Mutating a minibinder against a polyhydroxyalkanoic acid synthase

We began with an 88-residue helical minibinder, modelled against polyhydroxyalkanoic acid synthase from a Myxococcales bacterium. No design here was made or tested in a laboratory, so structures and binding effects alike are predictions.

The target sequence, possibly a single domain of the enzyme: MKISQNYPDLSHEELLRRFKARVDTLLGRYSDFISDRSWVTDTHLRGAGRGVKADLQVRGQRIDVEIKLPLLMRAFRGKVEVVVRRQLEQLAEDSSAAT

The starting design: SSEEEEEEEYLLSLFKAYEELRADEVERKIFSMIAAAGGSLSESELAEIKRILKSALRLIAKAMGSPNPEEIAEEAADVIIEEIKEAQ

The binder's first helix laid Tyr10, Leu11, Leu12, Leu14 and Phe15 across a largely hydrophobic surface that included the target's Tyr30, Phe33, Met73, Phe76, Val80 and Val83. Glutamates along that helix added polar contacts. The other three helices gathered around the target's Leu71, Leu72 and Ala75. Each trial mutated the current lead, meaning the best design so far, and was compared with it.

Trial 1 was E27D, in the second helix. Next to the starting design, this variant was predicted to bind better. Glu27 had touched the target's Pro70, Leu71 and Leu72, hydrogen bonding to the backbone of both leucines. Asp27 still touched both leucines and kept the bond to Leu72, while the binder's Ile60 also reached Leu72. The shorter acid may fit more comfortably against that backbone. This became the current lead.

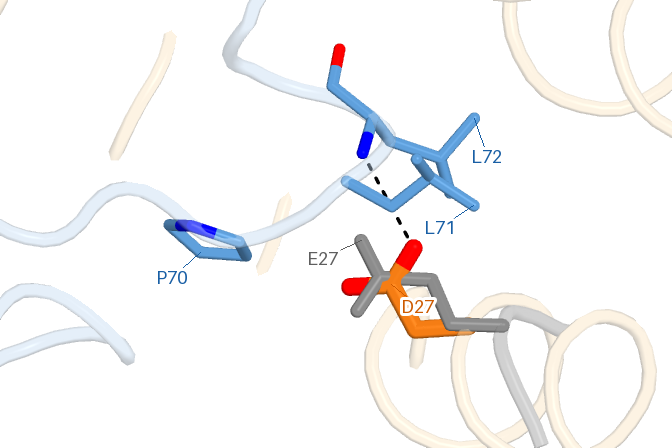
E27D beside the target's Pro70, Leu71 and Leu72, with the old side chain gray, the new one orange and target residues blue. In every panel, a dashed line is a polar contact in that particular model; only those that persist from model to model count as bonds in the text.

In trial 2, E4P/F15M was predicted to make the lead a better binder. Both mutations lay in the first helix. Glu4 had rested on the target's Arg86, whereas Pro4 had no stable contact in this model. Met15 retained phenylalanine's contacts with the target's Arg50 and Met73 but exchanged Val52 for Phe33, and the binder's Ile60 left Leu72. Flexible methionine may follow this surface better than a rigid ring, although neither mutation was tried alone. Both were carried forward.

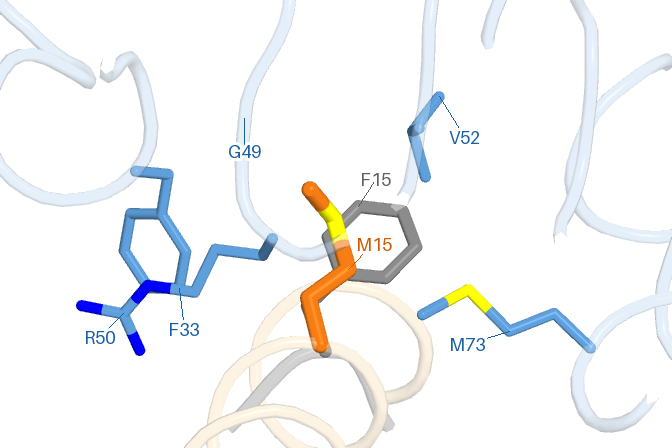
F15M among the target's Phe33, Gly49, Arg50, Val52 and Met73.

Trial 3, P4L/I60M: about the same predicted binding. Leu4 reached the target's Val83, Arg86 and Gln87, and Met60, in the third helix, turned a glancing contact with the target's Leu72 into real packing. The binder's Glu8 also gained a hydrogen bond to Gln87. More contact brought no evident benefit, and the lead stood.

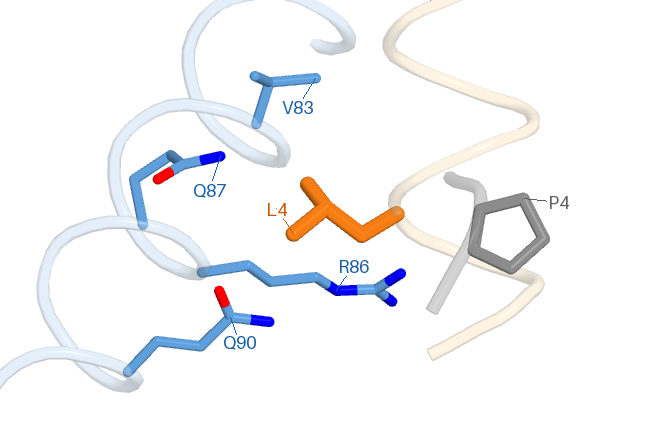
P4L near the target's Val83, Arg86, Gln87 and Gln90, with the old binder overlaid on the new pose.

In trial 4, the L53A/A76I variant was predicted to bind worse than the current lead. In the third helix, Ala53 gave up most of leucine's contact with the target's Leu72. In the fourth, Ile76 pressed on the target's Ala75 and Phe76, which alanine had only grazed. The binder's Glu7, Ala56 and Ile80 each lost a contact. Either the gap or the added bulk could have been responsible, and both mutations were dropped.

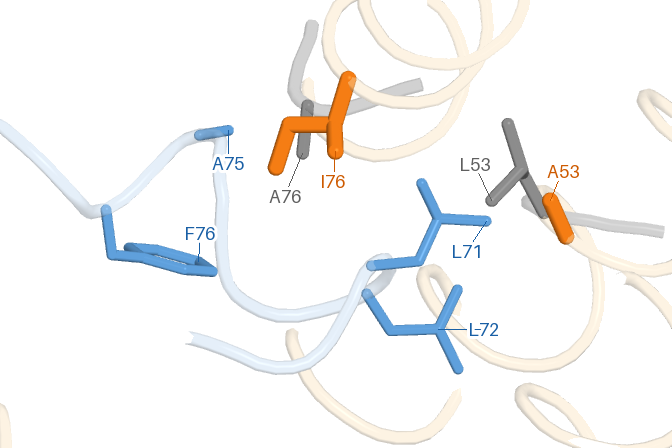
L53A and A76I with the target's Leu71, Leu72, Ala75 and Phe76.

In trial 5, E8D/D27E was predicted to leave a far poorer binder. Glu8, in the first helix, had hydrogen bonded to the target's Tyr30. Asp8 instead made a backbone hydrogen bond with Tyr30, a bond to Gln87 and a salt bridge with Arg29. Glu27 kept aspartate's contacts and added the target's Pro70. Despite some gains elsewhere, the binder's Glu7 and Leu11 lost the target's Lys79, and Tyr10 lost Phe76, suggesting that the first helix had shifted. Undoing trial 1 may also have contributed. Neither mutation was kept.

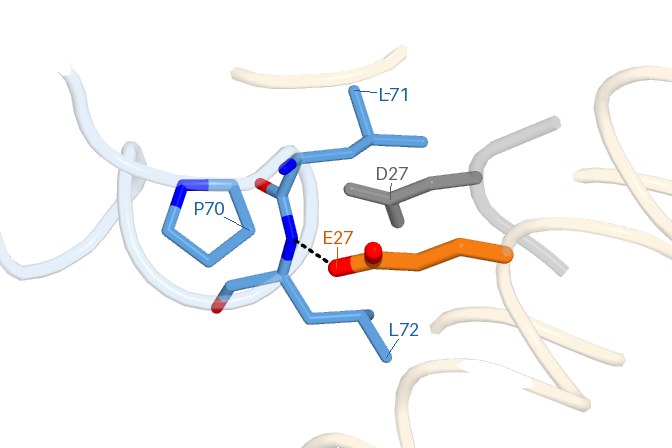
D27E beside the target's Pro70, Leu71 and Leu72.

Trial 6, A76I alone: a far worse binder in prediction. Ile76 settled against the target's Ala75, and the binder's Glu83 gained a salt bridge with Arg74. But the binder's Val79 came off Ala75, Ile80 off Leu72 and Glu7 off Lys79. The branched side chain probably acted as a wedge where alanine had allowed a close approach. Alanine stayed.

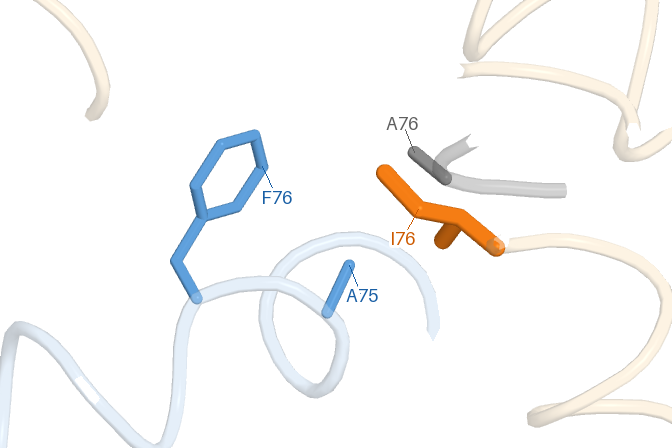
A76I facing the target's Ala75 and Phe76.

In trial 7, the A56L variant was predicted to bind the target less well than the lead. Ala56, in the third helix, already touched the target's Leu72, and leucine found no additional partner. Meanwhile the binder's Asp27 lost its hydrogen bond to the Leu71 backbone, and Glu7 lost Lys79. Extra bulk seemed to disturb an already filled space, and the mutation was set aside.

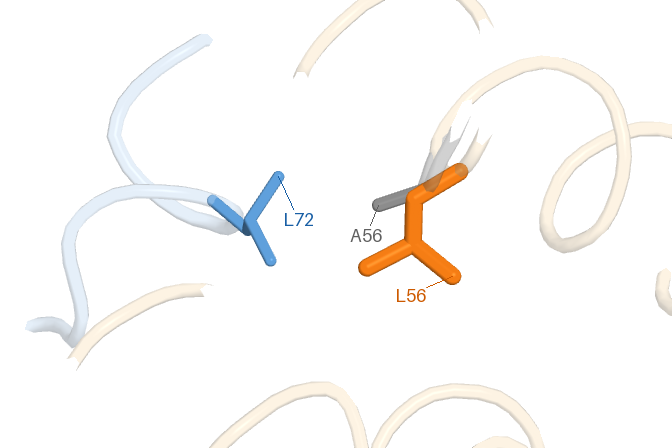
A56L against the target's Leu72.

In trial 8, Y10W/A56F was predicted to make the lead a poorer binder. Trp10 lay on the target's Phe76 and Lys79, as tyrosine had, and Phe56 still met only Leu72. The binder's Asp27 lost both its packing and its hydrogen bond with Leu71, and Glu7 again left Lys79. The resemblance to trial 7 suggested crowding at position 56, though tryptophan's share was unresolved. The lead was unchanged.

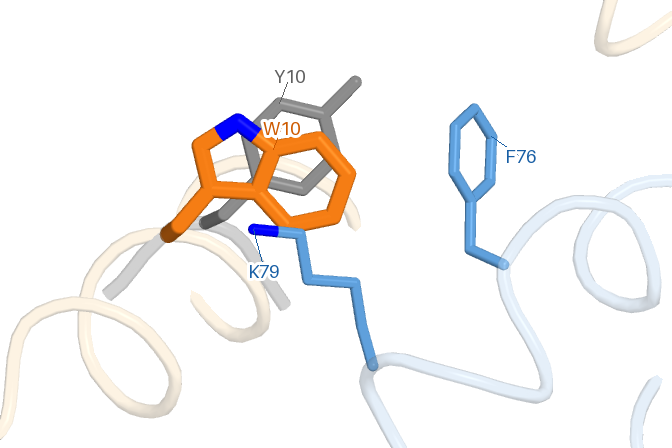
Y10W with the target's Phe76 and Lys79.

Trial 9, Y10F/S66L: a better predicted binder. Phe10 preserved the packing on the target's Phe76 and Lys79, while loop position 66 had no stable target contact as either serine or leucine. A ring without a hydroxyl may suit an aromatic neighbor and the hydrocarbon stretch of a lysine, but the contacts did not explain the gain or show which mutation supplied it. The pair entered the current lead.

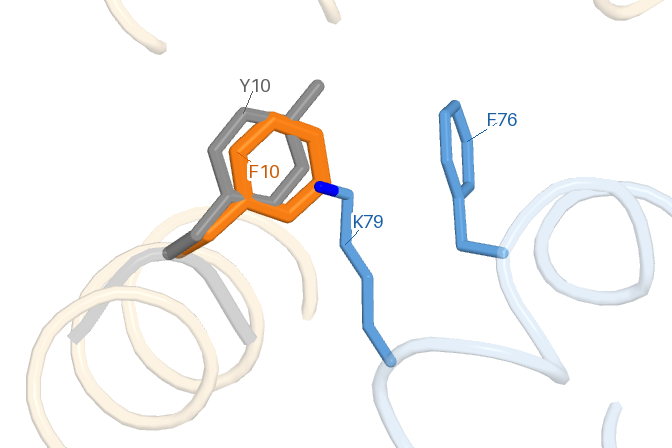
Y10F with the target's Phe76 and Lys79.

In trial 10, the E9R variant was predicted to bind about as well as the current lead. Although position 9 sat in the first helix, neither glutamate nor arginine engaged the target consistently, which probably explains why reversing the charge mattered so little. Glu9 was retained.

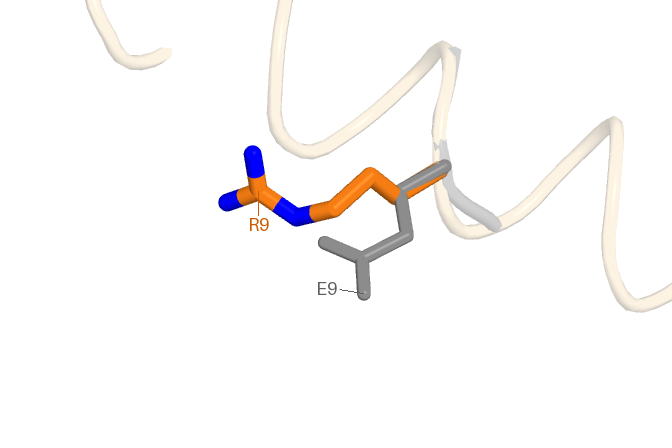
E9R, with no target residue close enough to be drawn.

In trial 11, E8A was predicted to leave a much poorer binder. Glu8 had both packed against the target's Tyr30 and hydrogen bonded to it, whereas alanine merely brushed Val83 and Gln87. The binder's Glu7 lost its salt bridge with Lys79 and moved to Arg86, and Pro4 traded Val82 for Gln87 and Gln90. Together with trial 5, this suggested that glutamate's reach and polar tip help position the helix. Glu8 stayed.

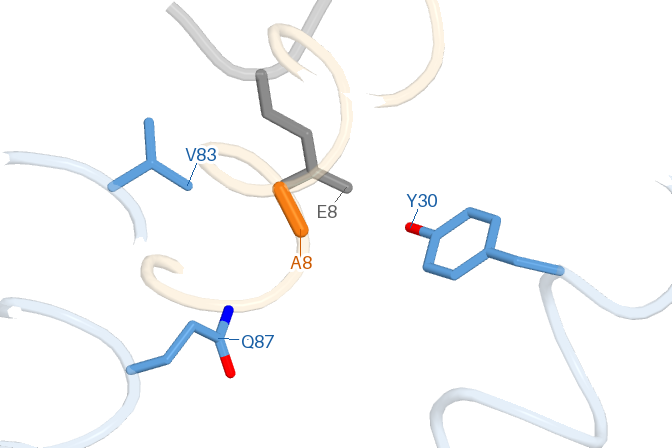
E8A near the target's Tyr30, Val83 and Gln87.

Trial 12, F31I: essentially no change in predicted binding. Phe31, in the second helix, had rested on the target's Leu71, and isoleucine made no lasting contact. That loss was perhaps tolerable because the binder's Asp27, Ile30 and Ile80 also covered Leu71. The lead kept phenylalanine.

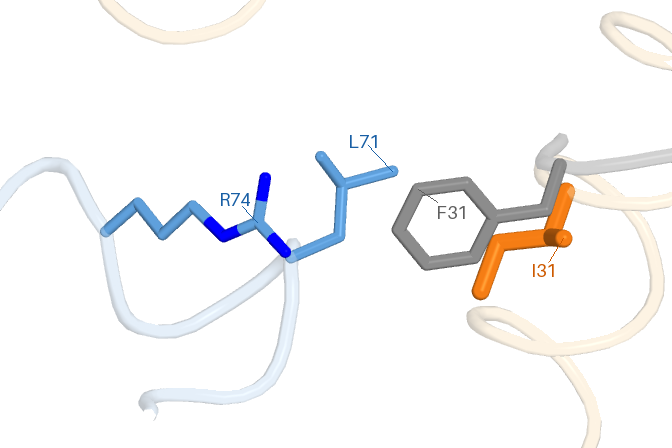
F31I near the target's Leu71 and Arg74.

In trial 13, the A76L variant was predicted to bind far worse than the lead. Leucine packed on the target's Ala75 and Phe76, where alanine had made only light contact. No lost contact accounted for the drop, but isoleucine had fared similarly, so the fourth helix probably has little room here, whatever the branching. The mutation was discarded.

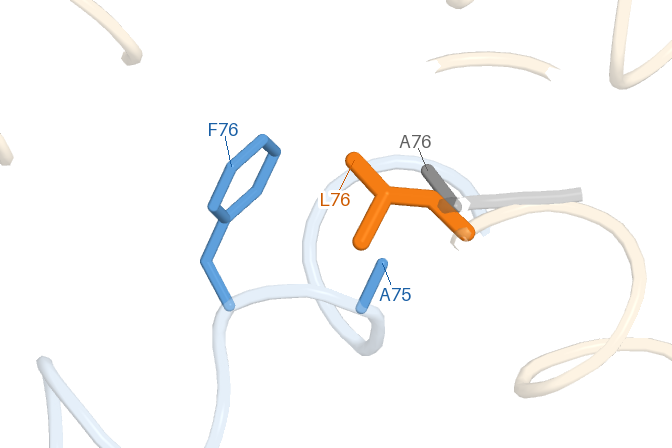
A76L facing the target's Ala75 and Phe76.

In trial 14, L11Q/I84M was predicted to make the lead a far poorer binder. Leu11 had nestled against the target's Lys79, Val80 and Val83, but glutamine scarcely reached the valines. In the fourth helix, Met84 lost isoleucine's contact with the target's Leu71. The binder's Ile60 gained Leu72, and Pro4 lost Val82. A polar amide on a hydrophobic patch was a plausible cause, though its effect was not isolated. Neither mutation was adopted.

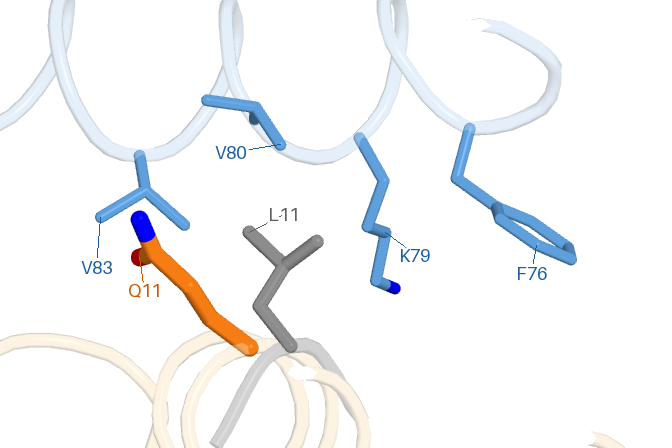
L11Q beside the target's Phe76, Lys79, Val80 and Val83.

Trial 15, L12H/I84V: a worse binder by prediction. Leu12 had spanned the target's Tyr30 and Phe33, while the more polar histidine held only Phe33. Val84, a carbon shorter than isoleucine, only just reached the target's Leu71. Both mutations thinned the hydrophobic packing, so either might have contributed. The lead stood.

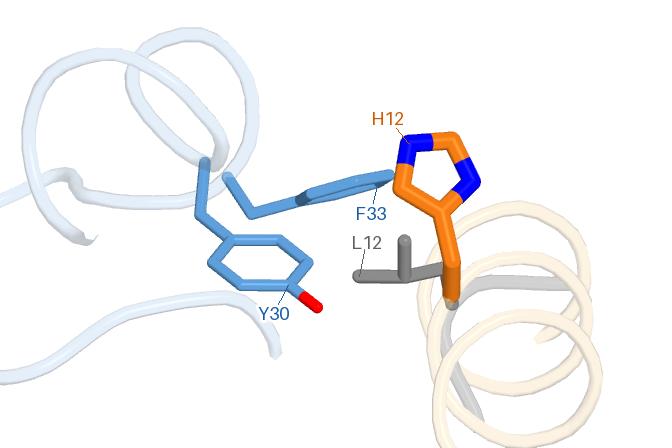
L12H with the target's Tyr30 and Phe33.

In trial 16, the L12M/L53A variant was predicted to bind worse than the current lead. Met12 maintained contact with the target's Tyr30 and Phe33. Leu53 had been lightly touching Leu71 and Leu72, and alanine grazed only Leu72. The binder's Glu8 gained polar contacts with Arg29 and Gln87, and Ile72 reached Phe76, but Glu7 lost its Lys79 salt bridge and Pro4 lost Val82. The first helix may have shifted, though which mutation moved it was unclear. Both were dropped.

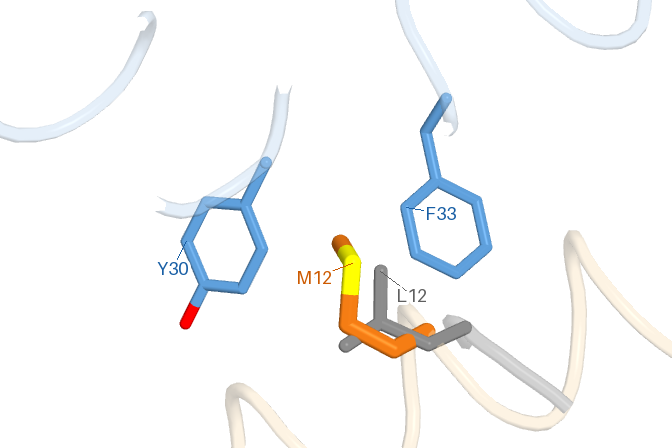
L12M with the target's Tyr30 and Phe33.

In trial 17, L11W/L14Y was predicted to leave a far poorer binder. Trp11 held the target's Val80 but lost Lys79 and Val83. Tyr14 kept leucine's contacts with the target's Met73 and Phe76, adding packing and a backbone hydrogen bond at Leu72. The binder's Leu53 and Ala76 gained contacts too. The large rings may have fitted poorly where the leucines had sat snugly, although their effects could not be separated. Neither was kept.

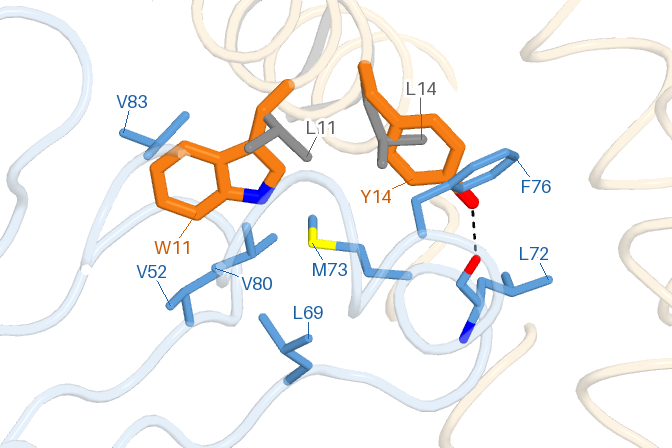
L11W/L14Y among the target's Val52, Leu69, Leu72, Met73, Phe76, Val80 and Val83.

The best design overall was therefore the lead from trial 9, carrying E4P/Y10F/F15M/E27D/S66L. It was predicted to bind far better than the starting design, with a confidently modelled interface.

Its sequence: SSEPEEEEEFLLSLMKAYEELRADEVDRKIFSMIAAAGGSLSESELAEIKRILKSALRLIAKAMGLPNPEEIAEEAADVIIEEIKEAQ

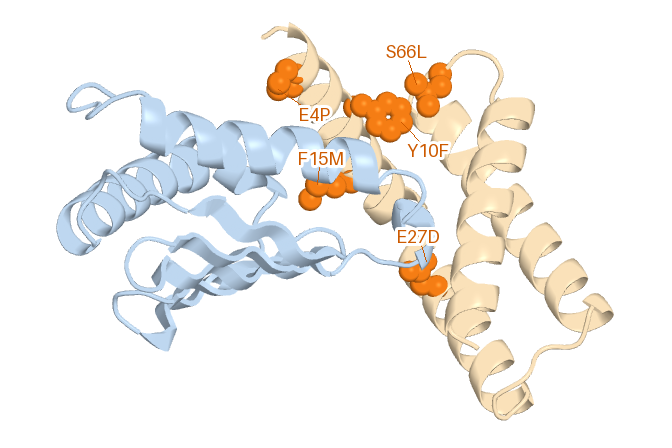
The whole final complex, with the target pale blue, the binder pale orange and the side chains that differ from the start as orange spheres.

So what does this target want? The predictions favor a first helix with well-fitted hydrophobic side chains: binder Phe10 on the target's Phe76 and Lys79, Leu11 on Val80 and Val83, Leu12 on Tyr30 and Phe33, Leu14 on Met73 and Phe76, and Met15 between Phe33, Arg50 and Met73. Evidence for these individual choices came from paired mutations or from contacts alone. A single mutation supported Glu8, which hydrogen bonded to the target's Tyr30. Salt bridges from binder Glu7, Glu19 and Glu83 to the target's Lys79, Arg50 and Arg77 also featured in the best model, though those glutamates were never mutated.

Around the target's Leu71 and Leu72, the predictions favor a short acid at binder position 27 to meet the backbone, surrounded by nonpolar groups such as Tyr18, Val26, Ile30, Leu57, Ile80 and Ile84, with small alanines at 56 and 76. Positions 9 and 31 each tolerated the substitution tried. The changes to avoid, on these predictions, are added bulk at 56 or 76, a shortened side chain at 8 and, less certainly, polar or oversized replacements for the first helix's leucines or a trimmed Leu53. Across these models, gaining contacts counted for less than preserving a close fit.